Scientist: The target is a YdhG-like domain-containing protein from Micrococcaceae.

Target sequence: MDQGLVLLEEIRALPTPLEESIKWRNPYFDYNGAVVKWYVAKAWLNVYFYKGYLLEDSEGLFEQTDDLRIRTVKITQARPLDRVSFAALLDAAVQLNTPGG

Starting minibinder: SNVSRRELTDLFEQVRAALLRLQRKFPDDDDFSALKLQYKDLHQSFEAGNISYDDTFEEIIMIILQVRDFQNQ

The two are predicted to dock like this:
């Protein structure tokens, strides 16, 4: 299964549609500001969460990092997307940009 | 903005130095070549004034994280 297609299915399954665009040669997904960005390589796909520091990562999807704000989910053939846990993180990220709460 | 032009210029210079070192390890790697193009495009837009300092900072941080992926291979 193409992991990029699986990621698109999860993003497009959200109740809130995200704005999709290509910036700096990479896919960006926005809702009232930045939500996630991808980096697509041959052997891995990274999803960068712009406000990842504000999210509860109960299932340990985020890579270790020294960065104060950005969190990364790395997807490889050996570590494919955990769709249930990822969908929960993605929904929480969208809610951070949702007015009124 | 919370970031100055000098701080951004310093970050661009640090990334450029890291990319030059990585070129030795990845001279024919298509993924690394794409990262260099991302850097080039961002740097040119910053120099031209086509992107805000805050947006530039967010994007250069993304490139730094991507550089770390190659450094750790």

All structures and binding effects here are computed, not measured.

Could you help me understand how p.Gln38Glu/p.Glu58Leu/p.Leu65His affects predicted recognition? Binder Gln38 touches target Trp24 and Asn26, Glu58 meets target Tyr50, and Leu65 meets target Tyr48 and Ile70.

Colleague: Recognition improves, making this the reference. Glu38 adds a salt bridge to target Lys37, Leu58 retains its predecessor's contact, and His65 hydrogen-bonds to target Asp67. The new polar pairings may help, though no edit is isolated.

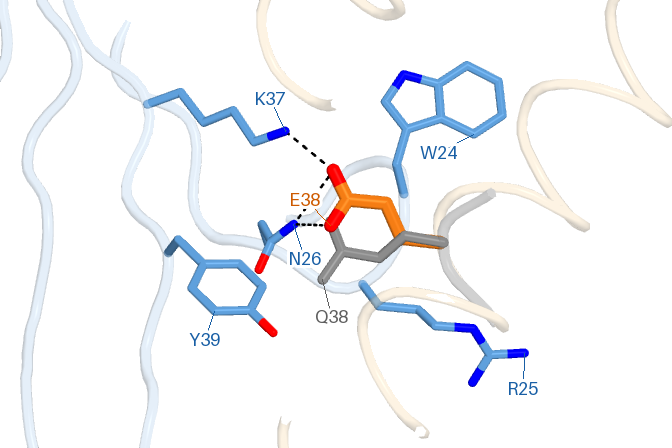
Binder p.Gln38Glu near target Asn26 and Lys37, with the old side chain gray, the new orange and target residues blue. The close-ups each come from a single predicted structure, whose polar contacts are dashed; the text follows the consensus of the predictions, so the two can differ.

Scientist: Is predicted binding worse or better with p.Glu38Ala/p.Leu58Tyr/p.Asp69Met? Besides those contacts at 38 and 58, binder Asp69 engages target Trp44, Asn46 and Lys74.

Colleague: Far worse, with no reliable placement. Removing both carboxylates that pair with target lysines is a plausible cause.

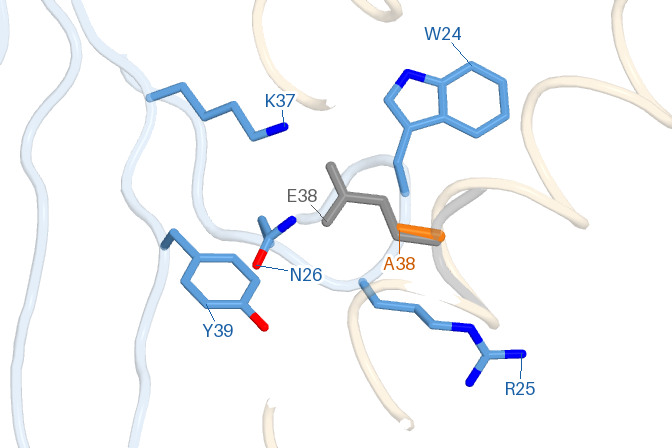
Binder p.Glu38Ala near target Asn26 and Lys37, overlaid on the earlier pose.

Scientist: Tell me whether p.Asp29Ser affects binding. This binder loop residue has no lasting target contact.

Colleague: It doesn't appear to in the predictions. Serine makes none either.

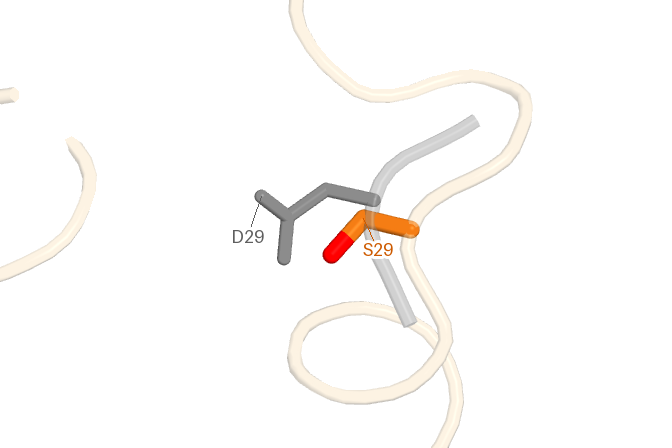
Binder p.Asp29Ser, with no target residue nearby.

Scientist: Is p.Phe57Leu predicted to strengthen or weaken binding? Binder Phe57, on helix 3, doesn't consistently touch the target.

Colleague: Neither; it stays about the same. Leucine also remains out of contact.

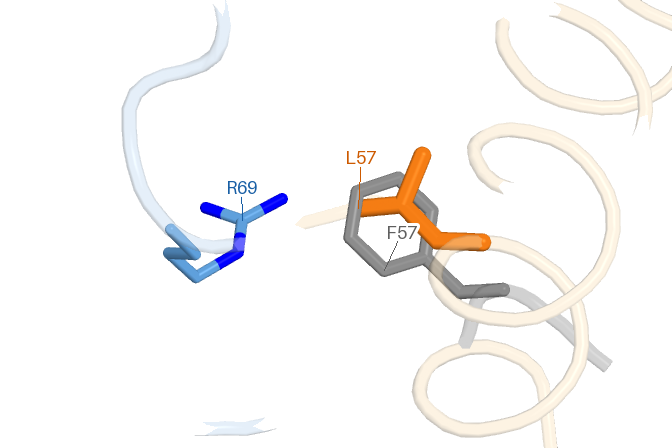
Binder p.Phe57Leu near target Arg69.

Scientist: Is p.Ile63Val something I'd regret ordering? Binder Ile63 also lacks a steady target partner.

Colleague: No, predicted binding improves, and this becomes the reference. Valine has no partner either. Binder Ser45 now hydrogen-bonds to target Trp24 while Glu38 leaves that ring, but the contacts don't clearly explain the gain.

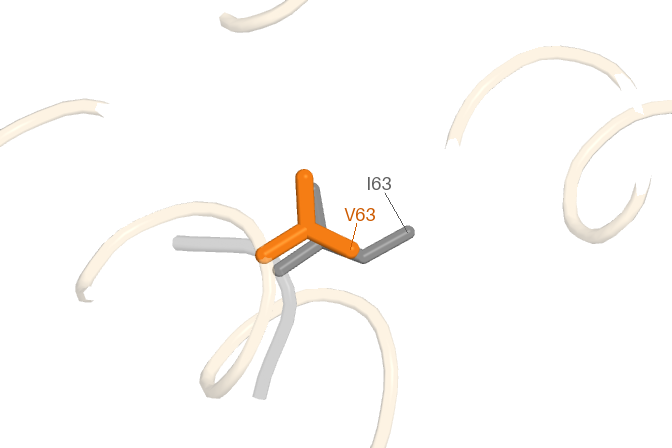
Binder p.Ile63Val, with no target residue nearby.

Scientist: Would p.Asp30Ile/p.Glu38Asn/p.Gln66Met make the binder better? Asp30 pairs with target Lys42, Glu38 holds target Asn26 and Lys37, and Gln66 rests against target Tyr39 and Tyr48.

Colleague: Probably not; the prediction is much worse. Met66 keeps both tyrosines, but Ile30 disengages and Asn38 only meets target Trp24. The lost salt bridges may be responsible.

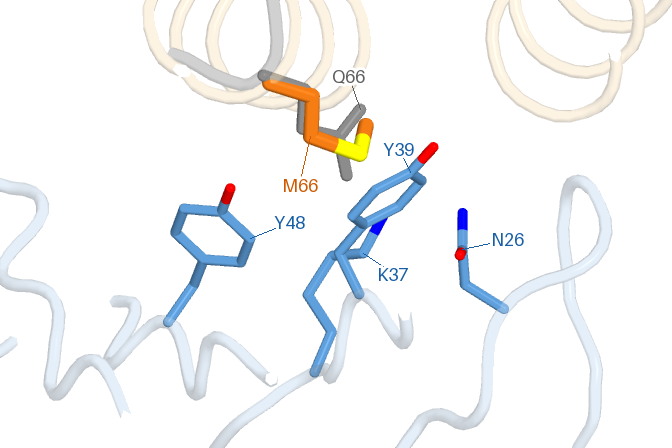
Binder p.Gln66Met near target Tyr39 and Tyr48.

Scientist: What does p.Leu42Tyr do to recognition? Binder Leu42 lies against target Trp24.

Colleague: Predicted recognition suffers. Tyrosine still touches that tryptophan, but binder Ser45 and Glu59 lose contacts with it, suggesting the larger ring crowds them.

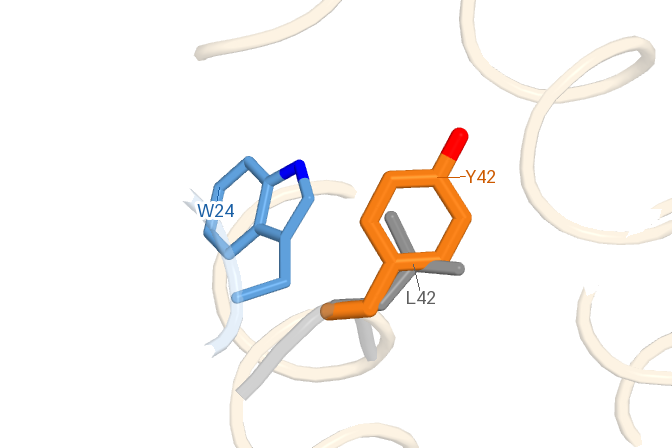
Binder p.Leu42Tyr beside target Trp24.

Scientist: Is binding worse or better with p.Leu37Tyr/p.Asp41Tyr/p.Met62Ala? Binder Leu37 touches target Arg25, Asp41 touches target Trp24, and Met62 nestles among target Lys37, Tyr48, Tyr50 and Ile70.

Colleague: Far worse in the model, which finds no convincing pose. Alanine probably leaves methionine's space empty, though the added tyrosines could also interfere.

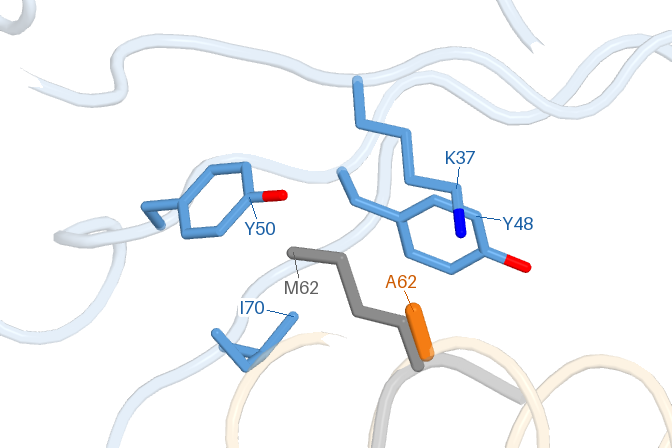
Binder p.Met62Ala among target Lys37, Tyr48, Tyr50 and Ile70, overlaid on the earlier pose.

Scientist: Tell me whether p.Gln73Glu affects binding. The binder's terminal glutamine leans on target Trp44.

Colleague: It seems to: predicted binding weakens. The contact survives, although binder Ser45 loses its hydrogen bond. A charge may suit that aromatic surface less than a neutral amide.

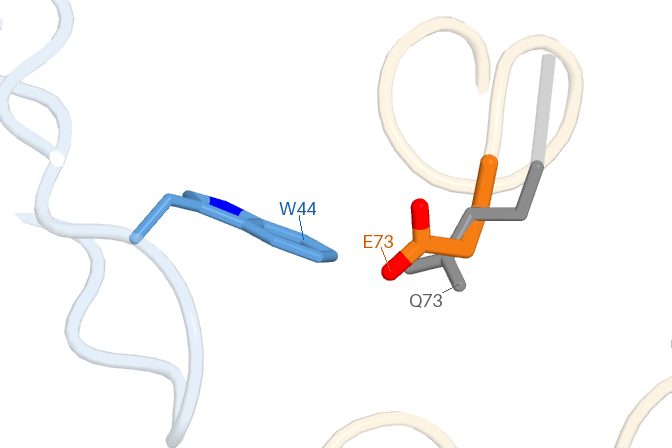
Binder p.Gln73Glu beside target Trp44.

Scientist: Is p.Ile51Gln predicted to strengthen or weaken binding? Binder Ile51 reaches target Trp24 from a loop.

Colleague: Neither, really. Glutamine only grazes the ring, while binder Glu38 and Ser45 settle against it, perhaps compensating. Ser45's hydrogen bond disappears here too, so it seems dispensable.

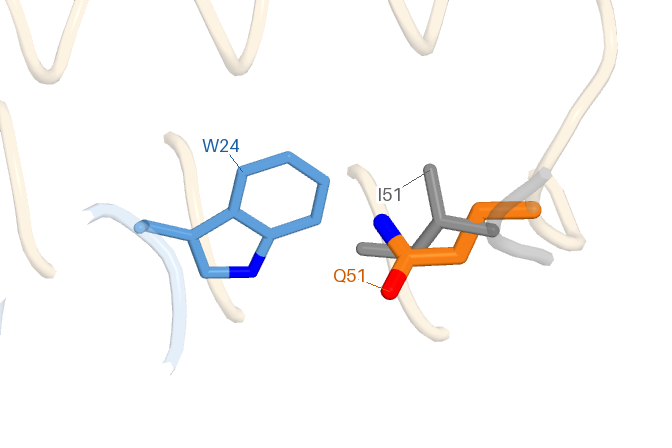
Binder p.Ile51Gln beside target Trp24.

Scientist: Would I regret ordering p.Leu35Val/p.Leu42Tyr/p.Gln66Tyr? Binder Leu35 touches target Tyr39, Leu42 target Trp24, and Gln66 target Tyr39 and Tyr48.

Colleague: Probably; predicted binding falls sharply. The binder shifts: Val35 moves to target Trp24 and Arg25, Tyr66 misses target Tyr48, and binder Asp31 loses its hydrogen bonds to target Tyr39 and Lys42. Added bulk may dislodge it, and Tyr42 is already unfavorable alone.

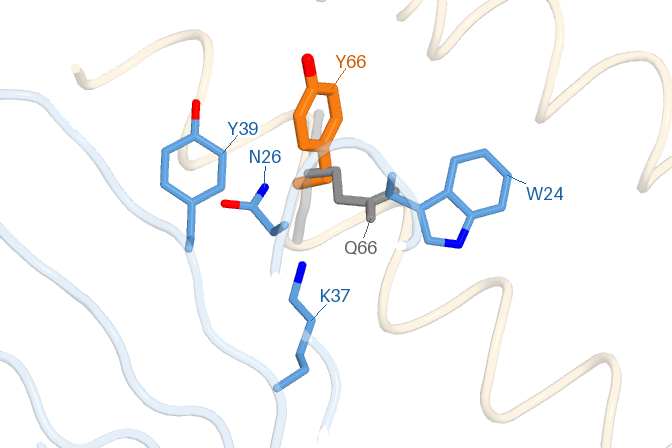
Binder p.Gln66Tyr near target Lys37 and Tyr39, with the old binder overlaid on the new pose.

Scientist: Would p.Glu38Tyr make the binder better? That glutamate hydrogen-bonds to target Asn26 and pairs with target Lys37.

Colleague: Probably not; the prediction looks worse. Tyrosine touches target Trp24 and hydrogen-bonds to the lysine, but both its predecessor's salt bridge and binder Glu59's vanish. This lysine seems to prefer negative partners.

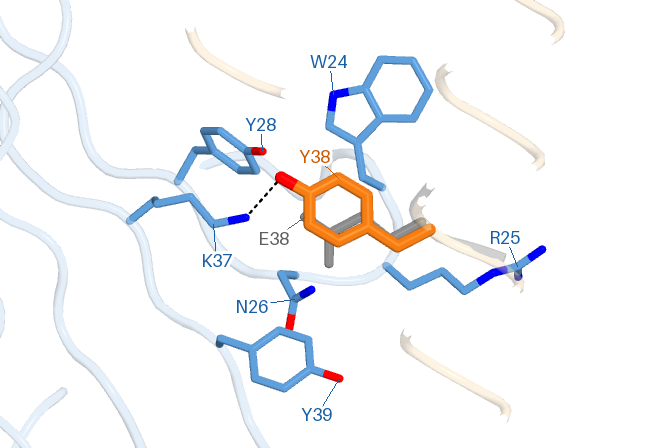
Binder p.Glu38Tyr near target Trp24, Asn26 and Lys37.

Scientist: Help me understand p.Leu35Tyr/p.Asp41Ile/p.Asp69Glu. Binder Leu35 meets target Tyr39, Asp41 meets target Trp24, and Asp69 engages target Trp44, Asn46 and Lys74.

Colleague: Predicted recognition suffers badly, leaving no trustworthy pose. Glu69 preserves the charge, so its extra reach or the other edits could be responsible.

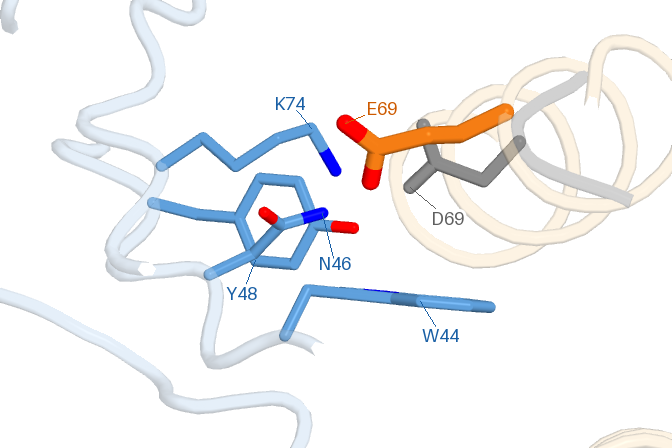
Binder p.Asp69Glu near target Trp44, Asn46 and Lys74, overlaid on the earlier pose.

Scientist: Is predicted binding worse or better with p.Arg68Met? Binder Arg68 forms a salt bridge with target Asp66.

Colleague: Worse. Methionine finds no stable partner, and losing the charge pair likely explains the decline.

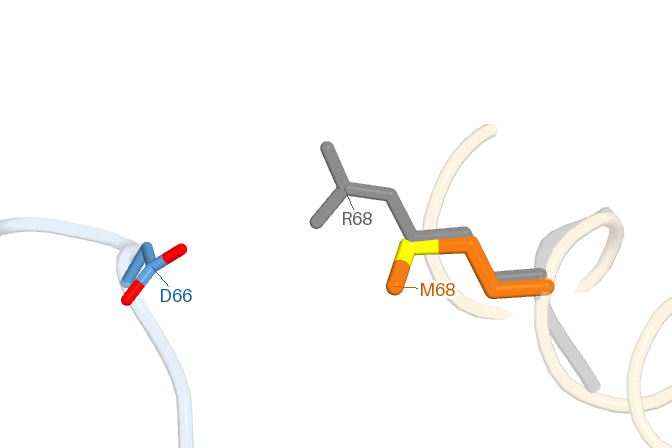
Binder p.Arg68Met near target Asp66.

Scientist: Tell me whether p.Gln66Thr affects binding. Binder Gln66 sits against target Tyr39 and Tyr48.

Colleague: It seems to: predicted binding improves greatly, giving a new reference. Thr66 keeps target Tyr39 and hydrogen-bonds to target Tyr48, including through the backbone. Binder Asp69 also gains a hydrogen bond to target Trp44. A short, hydroxyl-bearing side chain may let helix 3 seat more snugly.

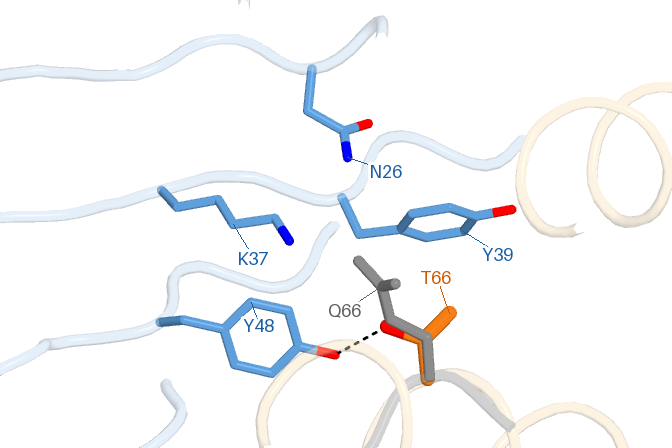
Binder p.Gln66Thr near target Tyr39 and Tyr48.

Scientist: Is p.Leu58Ser predicted to strengthen or weaken binding? Binder Leu58 contacts target Tyr50.

Colleague: Neither; it barely changes. Serine maintains the contact, so a large hydrophobic group appears unnecessary.

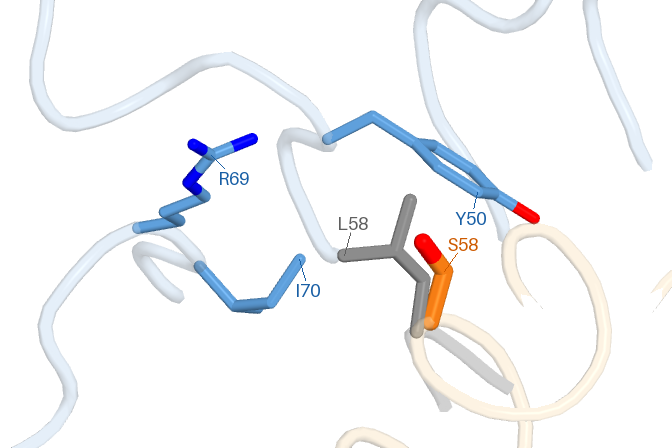
Binder p.Leu58Ser near target Tyr50.

Scientist: Would I regret ordering p.Asp29Ser on this reference? Binder Asp29 now brushes target Lys42.

Colleague: Not really; predicted binding is essentially unchanged. Serine loses that contact and binder Asp31 loses its salt bridge to the same lysine, apparently at little cost.

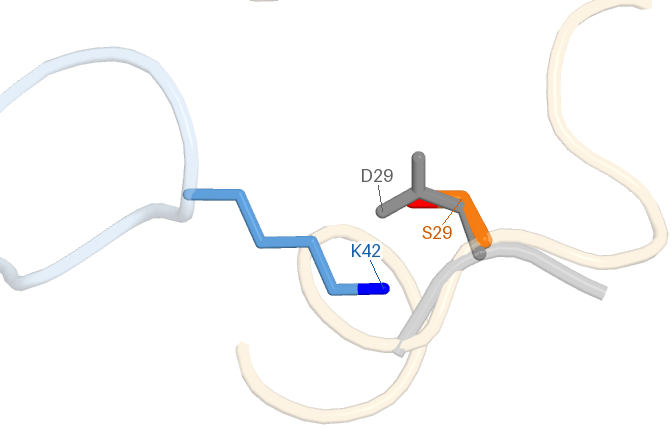
Binder p.Asp29Ser near target Lys42.

Scientist: Would p.Leu35Val/p.Leu42Phe/p.Phe70Tyr make the binder better? Leu35 touches target Tyr39, Leu42 target Trp24, and Phe70 target Tyr39 and Trp44.

Colleague: Probably not; the prediction is far worse. The binder docks differently, with Val35 and Tyr70 at target Trp24 and Phe42 at target Trp44. The altered shapes may spoil the original fit, but I can't single one out.

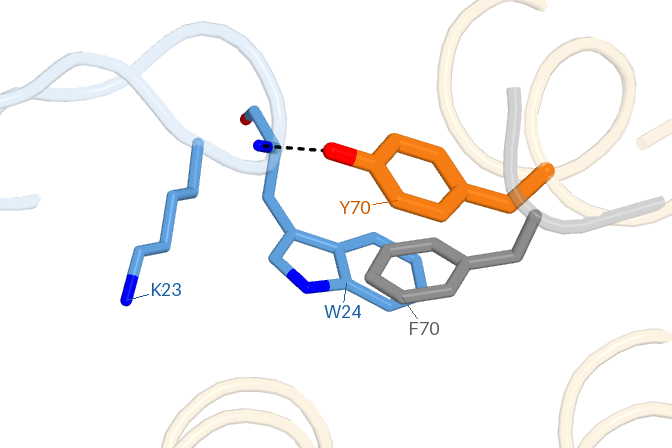
Binder p.Phe70Tyr near target Lys23 and Trp24, with the old binder overlaid on the new pose.

Scientist: Which mutant is best overall?

Colleague: The one carrying p.Gln38Glu/p.Glu58Leu/p.Ile63Val/p.Leu65His/p.Gln66Thr, predicted to bind far better than the start: SNVSRRELTDLFEQVRAALLRLQRKFPDDDDFSALKLEYKDLHQSFEAGNISYDDTFLEIIMVIHTVRDFQNQ

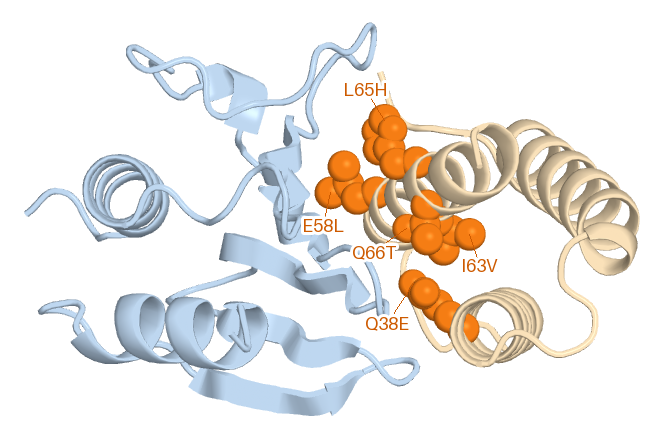
The final complex, with the target pale blue, the binder pale orange and changed side chains as orange spheres.

Scientist: What does this target want from a binder?

Colleague: The predictions favor helices 2 and 3 covering its aromatic residues, supported by complementary charges. On the binder, single edits support small, polar Thr66 against target Tyr39 and Tyr48, acidic Glu38 by target Lys37, basic Arg68 by target Asp66, leucine at 42 against target Trp24, and neutral Gln73 on target Trp44. Val63 helps for unclear reasons.

Contacts also favor keeping the binder's hydrophobic Leu35, Met62 and Phe70, acidic Asp31, Glu59 and Asp69, and hydrogen-bonding His65, although none is tested alone. Binder positions 29, 51, 57 and 58 tolerate the substitutions tried. The predictions argue against tyrosine at 38 or 42, negative charge at 73, removing the salt bridges at 38 or 68, and reshaping several central contacts at once.